# Minibinder design review: a Hydrogenophaga DUF4410 protein

The target was a DUF4410 domain-containing protein from unclassified Hydrogenophaga.

Target sequence: MAVATLLLAAGCATETAPASMPAPKSGAISDITVRVEPTRLAPQAQGLPRVAKVEVSDIRQRVHSERTTIGGVSMGRIVIEPDELEIVRALVQAKADAALARLRPRSVPTIYVGVREFGVLTPATVLYWDVTAKVDLVLRVGGQDRVAAGAKTERTYWWPSEELVQGVTDEALRQVAAQAEKALAELLSGG

Starting binder: MRVSKKEKKLMIKNLKQKKDFGFLSEEQFEEAKKLILETDDEKELIKKVEKKLKKVIKWLKENQ

A model of the two together, with the target as the first chain:
């Protein structure tokens, strides 16, 4: 956390701002990795044949995650592994395979997934951070749309730790997994 | 939303770190600490502290 404060050091002598401080090193100090195992988000699909047809489109406005401090100043990237689109593809594939095994429709339609949001940010006030993960998917089958979304915010008074960032991401994805399961049950019921 | 006593201690500790790294003067730290101790409403507290530290916040946003 001292590194983040150093990035904020002042160079202007006429203000009440802090004295000049050395700039912290680049993102290597702040970069963290969030690891996701999509199979753990859909345990019901274990052992089932992979039959669903899933097409993922990236329609996000923002395509990276980062830890920030006051004023939105970036202090490093949050690297999500595997890639966010691969996580979404695997999750929806698994949930759809489980739904198809249960519903057994006459034909297997293509499931289109639009990723509207997938990211973790750490917006800050002068007194705390709100570490926020958001994942927002639109699922389309045969002209019908359903949303699967999840979000988690956790407040911290210290520089957001890797563990905290991992935790909010995991929870947002668990919410999306539950929403996707419900959405796919509805969309694949064919009426 | 009301700020708990535990939360106030954490906010003060955060500000002390900023002071220790030279981000805030001793006077700025003490003034912000006083506001934290006096104010229970979260939105009011954030507003008061941001106002007190306005020049520091502006400098931070401008010197990425």
């Amino acid at each position: 956390m001292a590194v983040a404060t150093l990035l904020l050091a002042a160079g202007c002598a006429t203000e009440t701002a802090p004295a000049s401080m050395p700039a912290p090193k680049s993102g290597a100090i702040s970069d963290i990795t969030v690891r996701v195992e999509p199979t753990r988000l859909a345990p019901q699909a274990q052992g089932l044949p992979r039959v669903a047809k899933v097409e993922v489109s990236d329609i996000r406005q923002r395509v990276h995650s980062e830890r920030t401090t006051i004023g939105g100043v970036s202090m490093g990237r949050i690297v999500i592994e595997p890639d966010e689109l691969e996580i979404v593809r695997a999750l929806v594939q698994a949930k759809a395979d489980a739904a198809l095994a249960r519903l057994r429709p006459r034909s297997v339609p293509t499931i289109y997934v639009g990723v509207r949001e997938f990211g973790v940010l750490t917006p800050a006030t002068v007194l705390y951070w709100d570490v926020t993960a958001k994942v927002d998917l639109v699922l389309r089958v045969g002209g019908q749309d359903r949303v699967a979304a999840g979000a988690k915010t956790e407040r911290t008074y210290w520089w957001p730790s890797e563990e905290l960032v991992q935790g909010v991401t995991d929870e947002a994805l668990r919410q999306v997994a539950a929403q996707a399961e419900k959405a796919l049950a509805e969309l694949l019921s064919g009426g | 939303m009301r700020v708990s006593k535990k939360e106030k201690k954490l906010m003060i500790k955060n500000l002390k770190q900023k002071k220790d790294f030279g981000f805030l003067s001793e006077e700025q730290f003490e003034e912000a600490k006083k506001l934290i101790l006096e104010t229970d409403d979260e939105k009011e507290l954030i507003k008061k502290v941001e106002k007190k530290l306005k020049k520091v916040i502006k400098w931070l946003k401008e010197n990425q």

All structures and binding effects here were computed, and none has been tested experimentally.

## Trial 1

Consider binder methionine 11 to glutamate and leucine 60 to tyrosine: together they were predicted to hurt binding. Met11, in the first helix, had rested against the target's Leu127, Tyr128 and Tyr157, while Leu60, in the third, only grazed target Ile70 and Val73. The variant could not be placed reliably. A charge may have suited Met11's hydrophobic surroundings poorly, though neither edit was isolated.

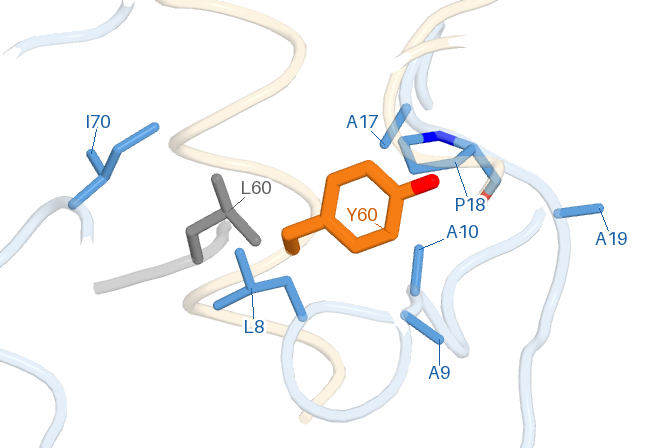
Leucine 60 to tyrosine overlaid on the earlier pose, with the old side chain gray, the new one orange and target residues, including Pro18, Ala19 and Ile70, blue. These views use one predicted model apiece and draw its polar contacts as dashes; only those that persist from model to model count as bonds in the text.

## Trial 2

Isoleucine 36 to lysine and lysine 55 to glutamine were predicted to preserve affinity, and the incumbent stayed. In the second helix, position 36 lost a faint contact with target Leu127; in the third, Gln55 just reached target Met21. Both positions appeared peripheral, although the pose moved.

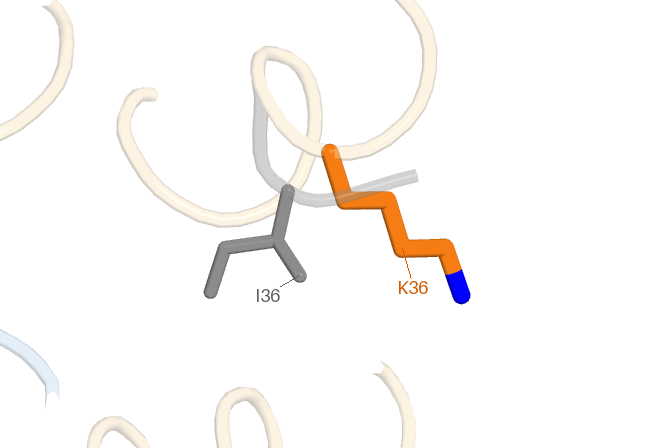
Isoleucine 36 to lysine, with the old binder overlaid on the new pose and no target residue near enough to draw.

## Trial 3

The variant with methionine 11 to alanine, isoleucine 57 to leucine and glutamine 64 to tyrosine performed worse than the incumbent in the model. Ile57 had lain against target Val126, and the terminal Gln64 against target Val73. No dependable pose emerged. As in trial 1, Met11 was gone, suggesting that its long nonpolar side chain mattered, but the other edits could have contributed.

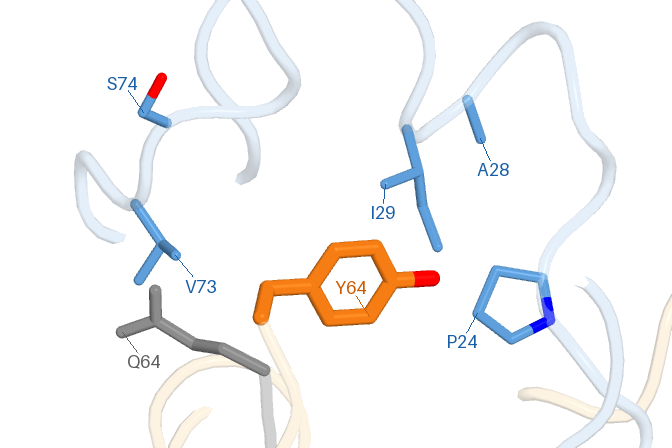
Glutamine 64 to tyrosine near target Pro24, Val73 and Ser74.

## Trial 4

With asparagine 14 to serine and tryptophan 59 to tyrosine, the binder was expected to bind far more strongly, and it became the incumbent. Asn14, in the first helix, had hydrogen-bonded to the backbone of target Tyr157. Ser14 kept that bond, packed against the residue and also bonded to target Leu127's backbone, perhaps because a shorter side chain let the helix sit closer. In the third helix, Tyr59 met target Met21 and Pro22, where tryptophan had made no lasting contact.

The pose shifted, adding a salt bridge from binder Glu7 to target Arg155 and a hydrogen bond from binder Gln17 to target Trp159's backbone. The credit could not be divided between the edits.

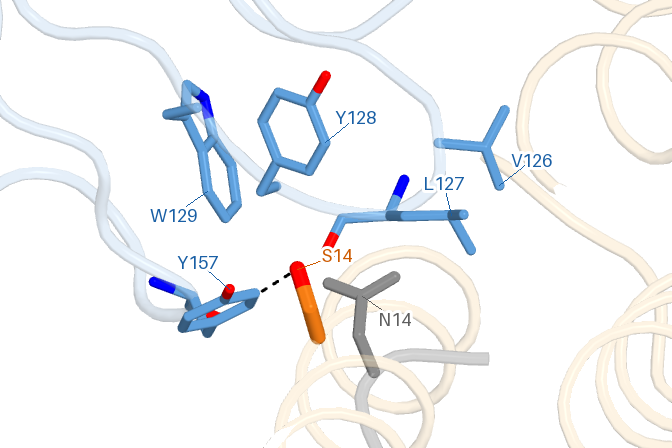
Asparagine 14 to serine among target Leu127, Tyr128, Trp129 and Tyr157.

## Trial 5

Next came lysine 55 to proline and glutamine 64 to asparagine, predicted to hurt binding badly. The shorter Asn64 still touched target Val73 but lost the hydrogen bond to target Gly72's backbone. Position 55 had no stable contact either way, but proline lacks a backbone NH and may have distorted the third helix. The binder shifted, and its Asp20 and Phe21 lost their backbone bonds to target Lys25.

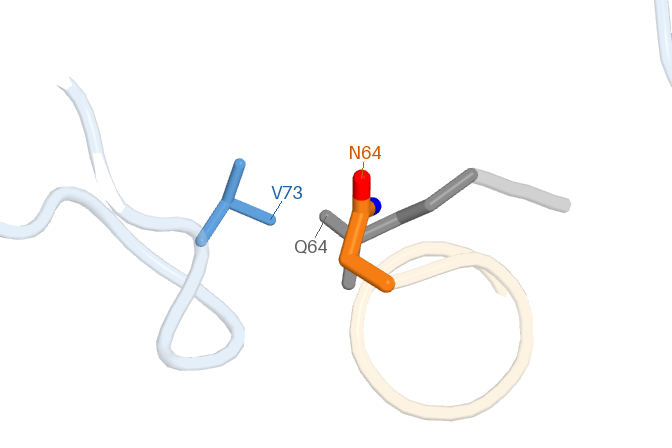
Glutamine 64 to asparagine beside target Val73, with the old binder overlaid on the new pose.

## Trial 6

Glutamate 7 to isoleucine, leucine 24 to lysine and isoleucine 46 to asparagine were predicted to reduce affinity sharply. Isoleucine could not reproduce Glu7's salt bridge to target Arg155 or its hydrogen bond to target Tyr157. The other edits made nonpolar positions polar: Ile46 had contacted target Tyr128, and Leu24 had brushed target Ile70 and Val126. Without a credible pose, the cause remained open.

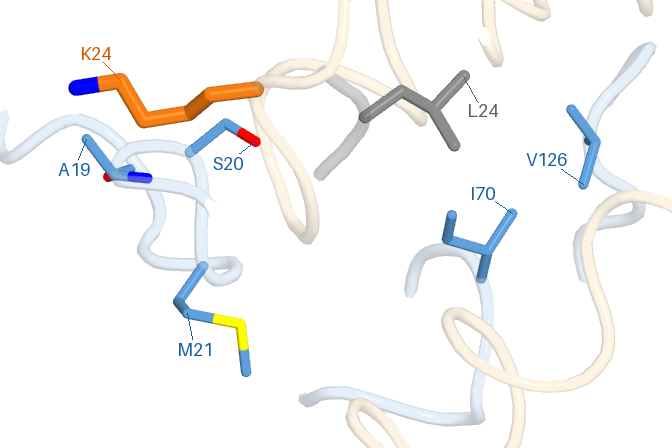
Leucine 24 to lysine overlaid on the earlier pose, near target Met21, Ile70 and Val126.

## Trial 7

The variant with phenylalanine 21 to isoleucine and leucine 24 to serine was modeled as worse than the incumbent. Phe21, ending the first helix, had nestled against target Ala28, Trp129 and Trp159 and bonded backbone to backbone with target Lys25. In the altered pose, Ile21 met only target Trp158, and Ser24 made no stable contact. A flat aromatic ring plausibly fitted the tryptophans better than a branched side chain.

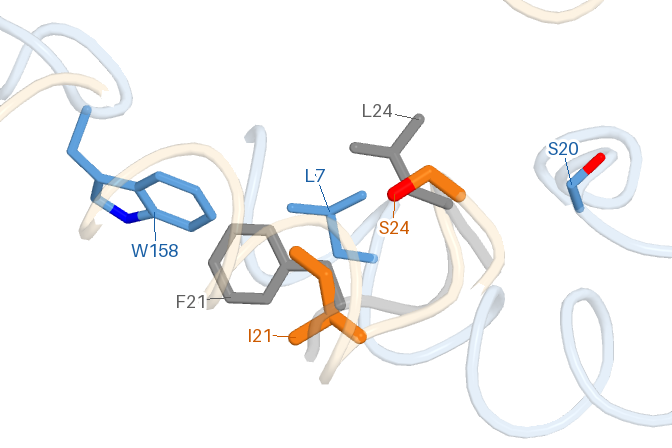
Phenylalanine 21 to isoleucine and leucine 24 to serine, with the old binder overlaid on the new pose, near target Leu7, Ser20 and Trp158.

## Trial 8

With lysine 5 to glutamate and leucine 60 to tyrosine, the binder was expected to bind about as strongly, so the incumbent remained. Position 5 stayed off the interface. Tyr60 kept contact with target Val73, traded target Ile70 for Pro24 and hydrogen-bonded to target Pro22's backbone. Binder Leu45 and Val49 lost packing on target Leu127 and Val126 respectively, possibly offsetting that bond.

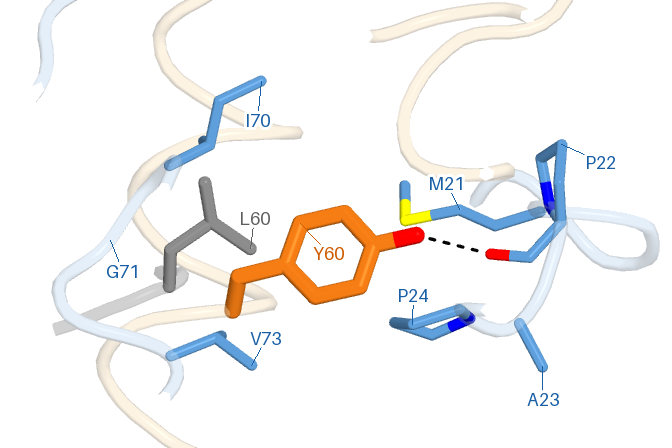
Leucine 60 to tyrosine near target Pro22, Pro24, Ile70 and Val73.

## Trial 9

Take glutamate 42 to aspartate and leucine 53 to arginine, both in the third helix: they were predicted to hurt binding severely. Asp42 kept the charge but lost the salt bridge to target Arg155, perhaps for lack of reach. Arg53 exchanged nonpolar packing on target Val126 for a hydrogen bond to target Ala124's backbone. The pose changed, and binder Glu7 also let go of target Arg155.

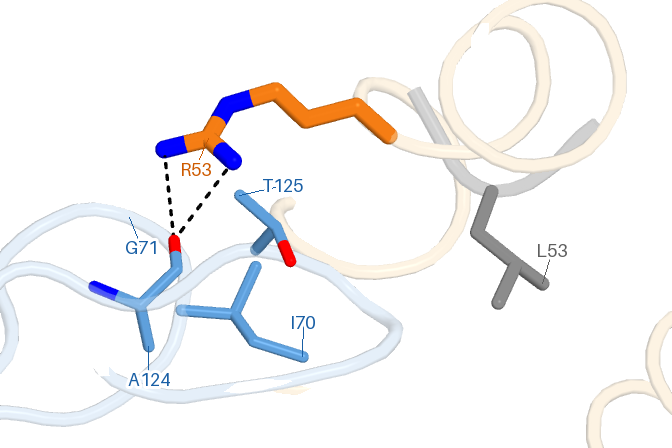
Leucine 53 to arginine near target Ile70, Ala124 and Thr125, with the old binder overlaid on the new pose.

## Trial 10

Glycine 22 to alanine, phenylalanine 23 to leucine and leucine 24 to tyrosine were predicted to reduce affinity. In this binder loop, Gly22 had bonded backbone to backbone with target Ala23, and Phe23 had packed among target Pro24, Thr69, Ile70 and Met75. The pose moved, and none of the new residues held a contact. The loop may have needed glycine's flexibility, phenylalanine's broad ring, or both.

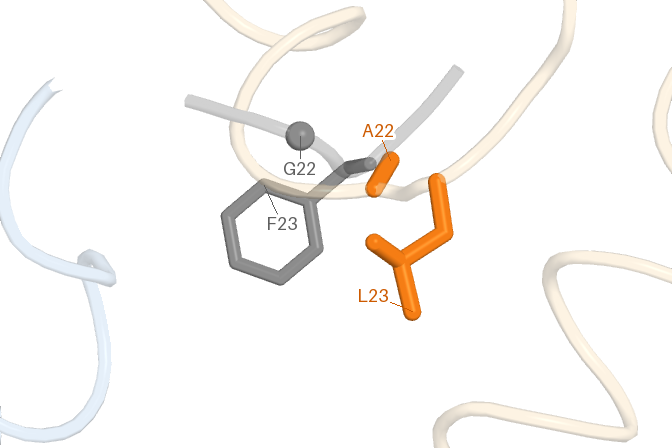
Phenylalanine 23 to leucine and glycine 22 to alanine, with the old binder overlaid on the new pose and no target residue within drawing range.

## Trial 11

The variant with serine 25 to threonine, leucine 45 to valine and valine 49 to alanine outperformed the incumbent in the model and replaced it. Thr25, a methyl group larger, brought the loop new packing on target Met21 and Pro22. In the third helix, Val45 still touched target Leu127, while Ala49 kept only target Val126. Binder Phe23 gained target Ala28 and Trp159. Better loop packing may have outweighed lost polar contacts, including binder Glu7's salt bridge.

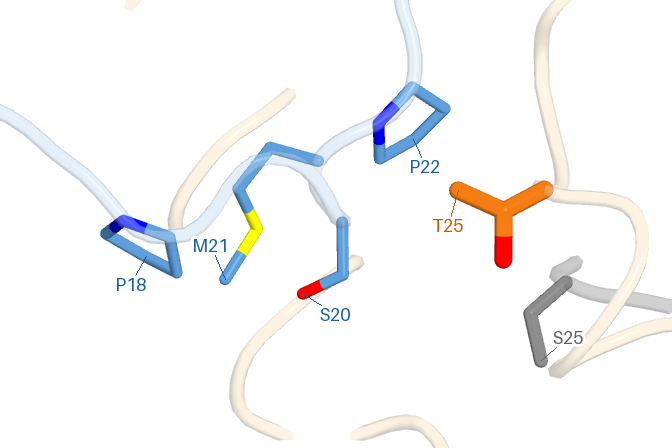
Serine 25 to threonine beside target Ser20, Met21 and Pro22.

## Trial 12

With glutamine 17 to arginine, leucine 53 to valine and leucine 60 to methionine, the binder was expected to bind far less strongly. Arg17 lay against target Trp158, giving up glutamine's packing and backbone bond with target Trp159. Val53 lost a slight touch on target Val126, and Met60 kept target Val73 but not Pro22 or Pro24. Every edit shed contacts, so none could be singled out.

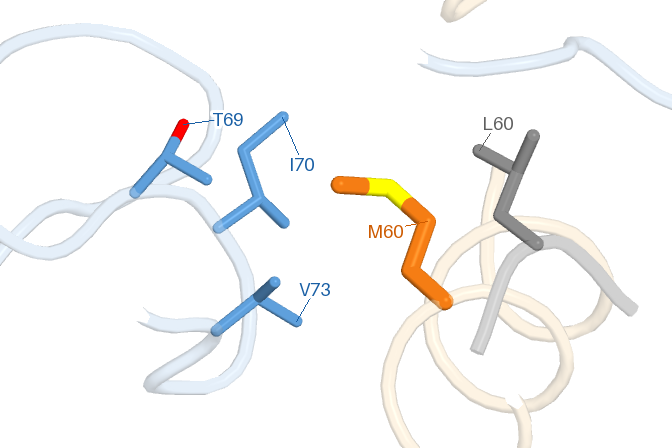
Leucine 60 to methionine near target Thr69, Ile70 and Val73, with the old binder overlaid on the new pose.

## Trial 13

Now consider isoleucine 46 to valine and leucine 60 to tyrosine: they were predicted to help binding, and both were carried forward. Val46 stayed on target Thr125 and swapped target Leu127 for Tyr128. Tyr60 packed against target Pro24, Ile70 and Val73 and hydrogen-bonded to target Pro22's backbone, while binder Ser14 regained its bond to target Leu127. Since Tyr60 had brought no net gain in trial 8, the benefit may have depended on Val46 or the surrounding sequence.

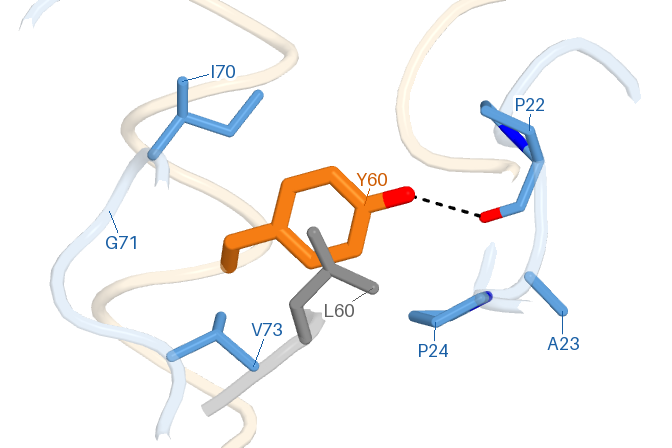
Leucine 60 to tyrosine amid target Pro22, Pro24, Ile70 and Val73.

## Trial 14

Threonine 39 to isoleucine and lysine 55 to proline were predicted to reduce affinity. Loop position 39 stayed clear of the target, and Pro55 only skimmed target Met21. Binder Glu7 recovered its salt bridge, but binder Phe21 lost target Ala28 and binder Tyr60 lost target Ile70, consistent with an indirect effect of proline on the helix.

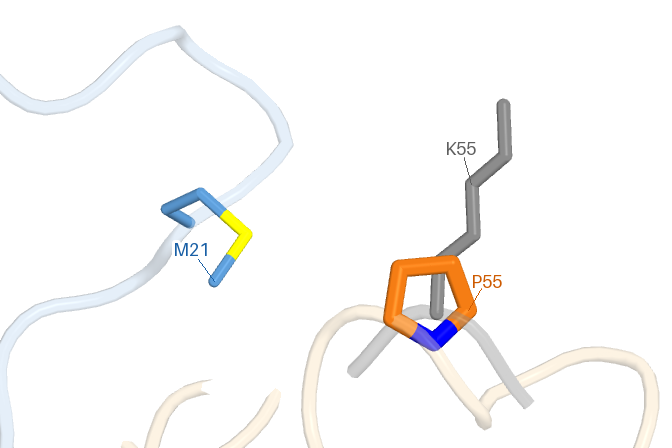
Lysine 55 to proline near target Met21.

## Trial 15

The variant with lysine 43 to glutamate and lysine 55 to proline fared worse than the incumbent in the model. Neither third-helix position held a target contact before or after, yet binder Tyr60 again lost target Ile70, and binder Gly22 lost its bond to target Ala23. Every Pro55 variant had scored below its parent while Gln55 had not, pointing to helix disruption.

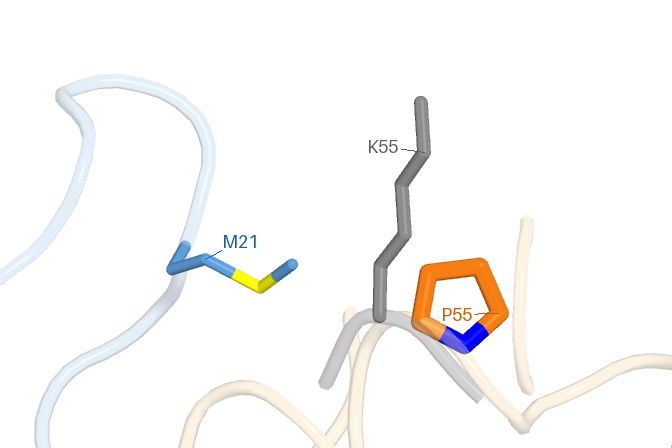
Lysine 55 to proline, shown with target Met21.

## Trial 16

With lysine 13 to methionine and glutamine 64 to asparagine, the binder was expected to bind about as strongly, and the incumbent stood. Met13 packed against target Tyr157 and Trp158, where lysine had only grazed the tryptophan. Asn64 lost target Val73 and the hydrogen bond to target Gly71's backbone. The changes may have canceled, or both may have mattered little.

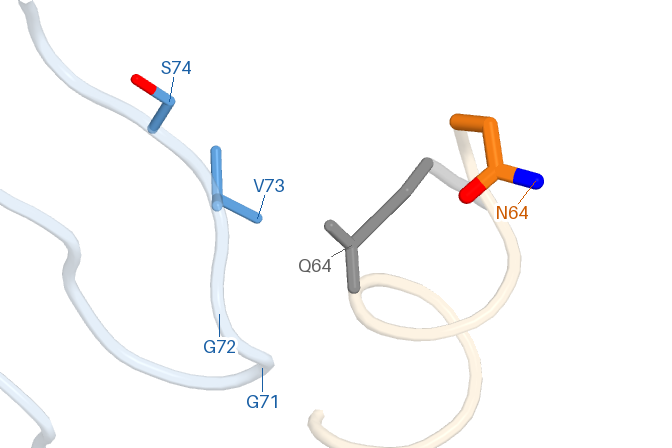
Glutamine 64 to asparagine near target Gly71, Gly72, Val73 and Ser74.

## What the predictions favor

The best design came from trial 13, with a confidently modeled interface and far better predicted binding than the start. It carried Ser14, Thr25, Val45, Val46, Ala49, Tyr59 and Tyr60.

Final binder: MRVSKKEKKLMIKSLKQKKDFGFLTEEQFEEAKKLILETDDEKEVVKKAEKKLKKVIKYYKENQ

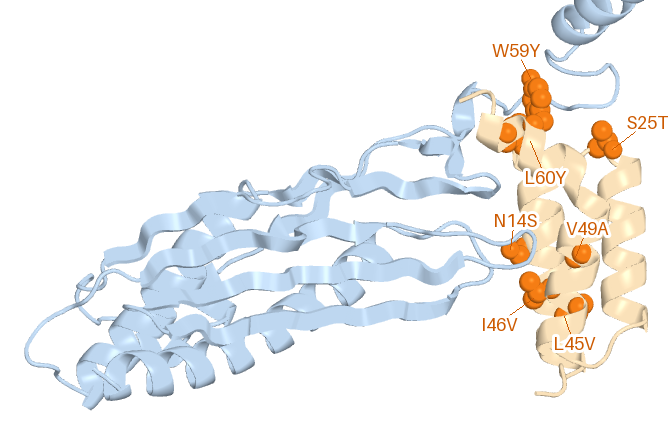
The final complex, with the target pale blue, the binder pale orange and side chains that differ from the start as orange spheres.

Edits always came in groups, so preferences at single positions remained inferences. Around the target's Val126, Leu127 and Tyr128, the predictions favored nonpolar binder side chains: Met11, Leu53 and the compact Val45, Val46 and Ala49. Exposed target backbone suited hydrogen-bonding partners, with binder Ser14 at target Leu127 and Tyr157, and binder Gln17 at target Trp159. Binder Glu42 supplied the charge and reach for target Arg155.

Along the target's Met21 to Lys25 loop and nearby Ile70, Val73 and Met75, the predictions favored the binder's aromatic Phe21 and Phe23, flexible Gly22, Thr25, and Tyr59 and Tyr60, which combined packing with hydrogen bonds to target backbone. They argued against proline in the third helix, charges at binder positions 11, 17 or 53, shortening Glu42, and replacing either phenylalanine with an aliphatic residue.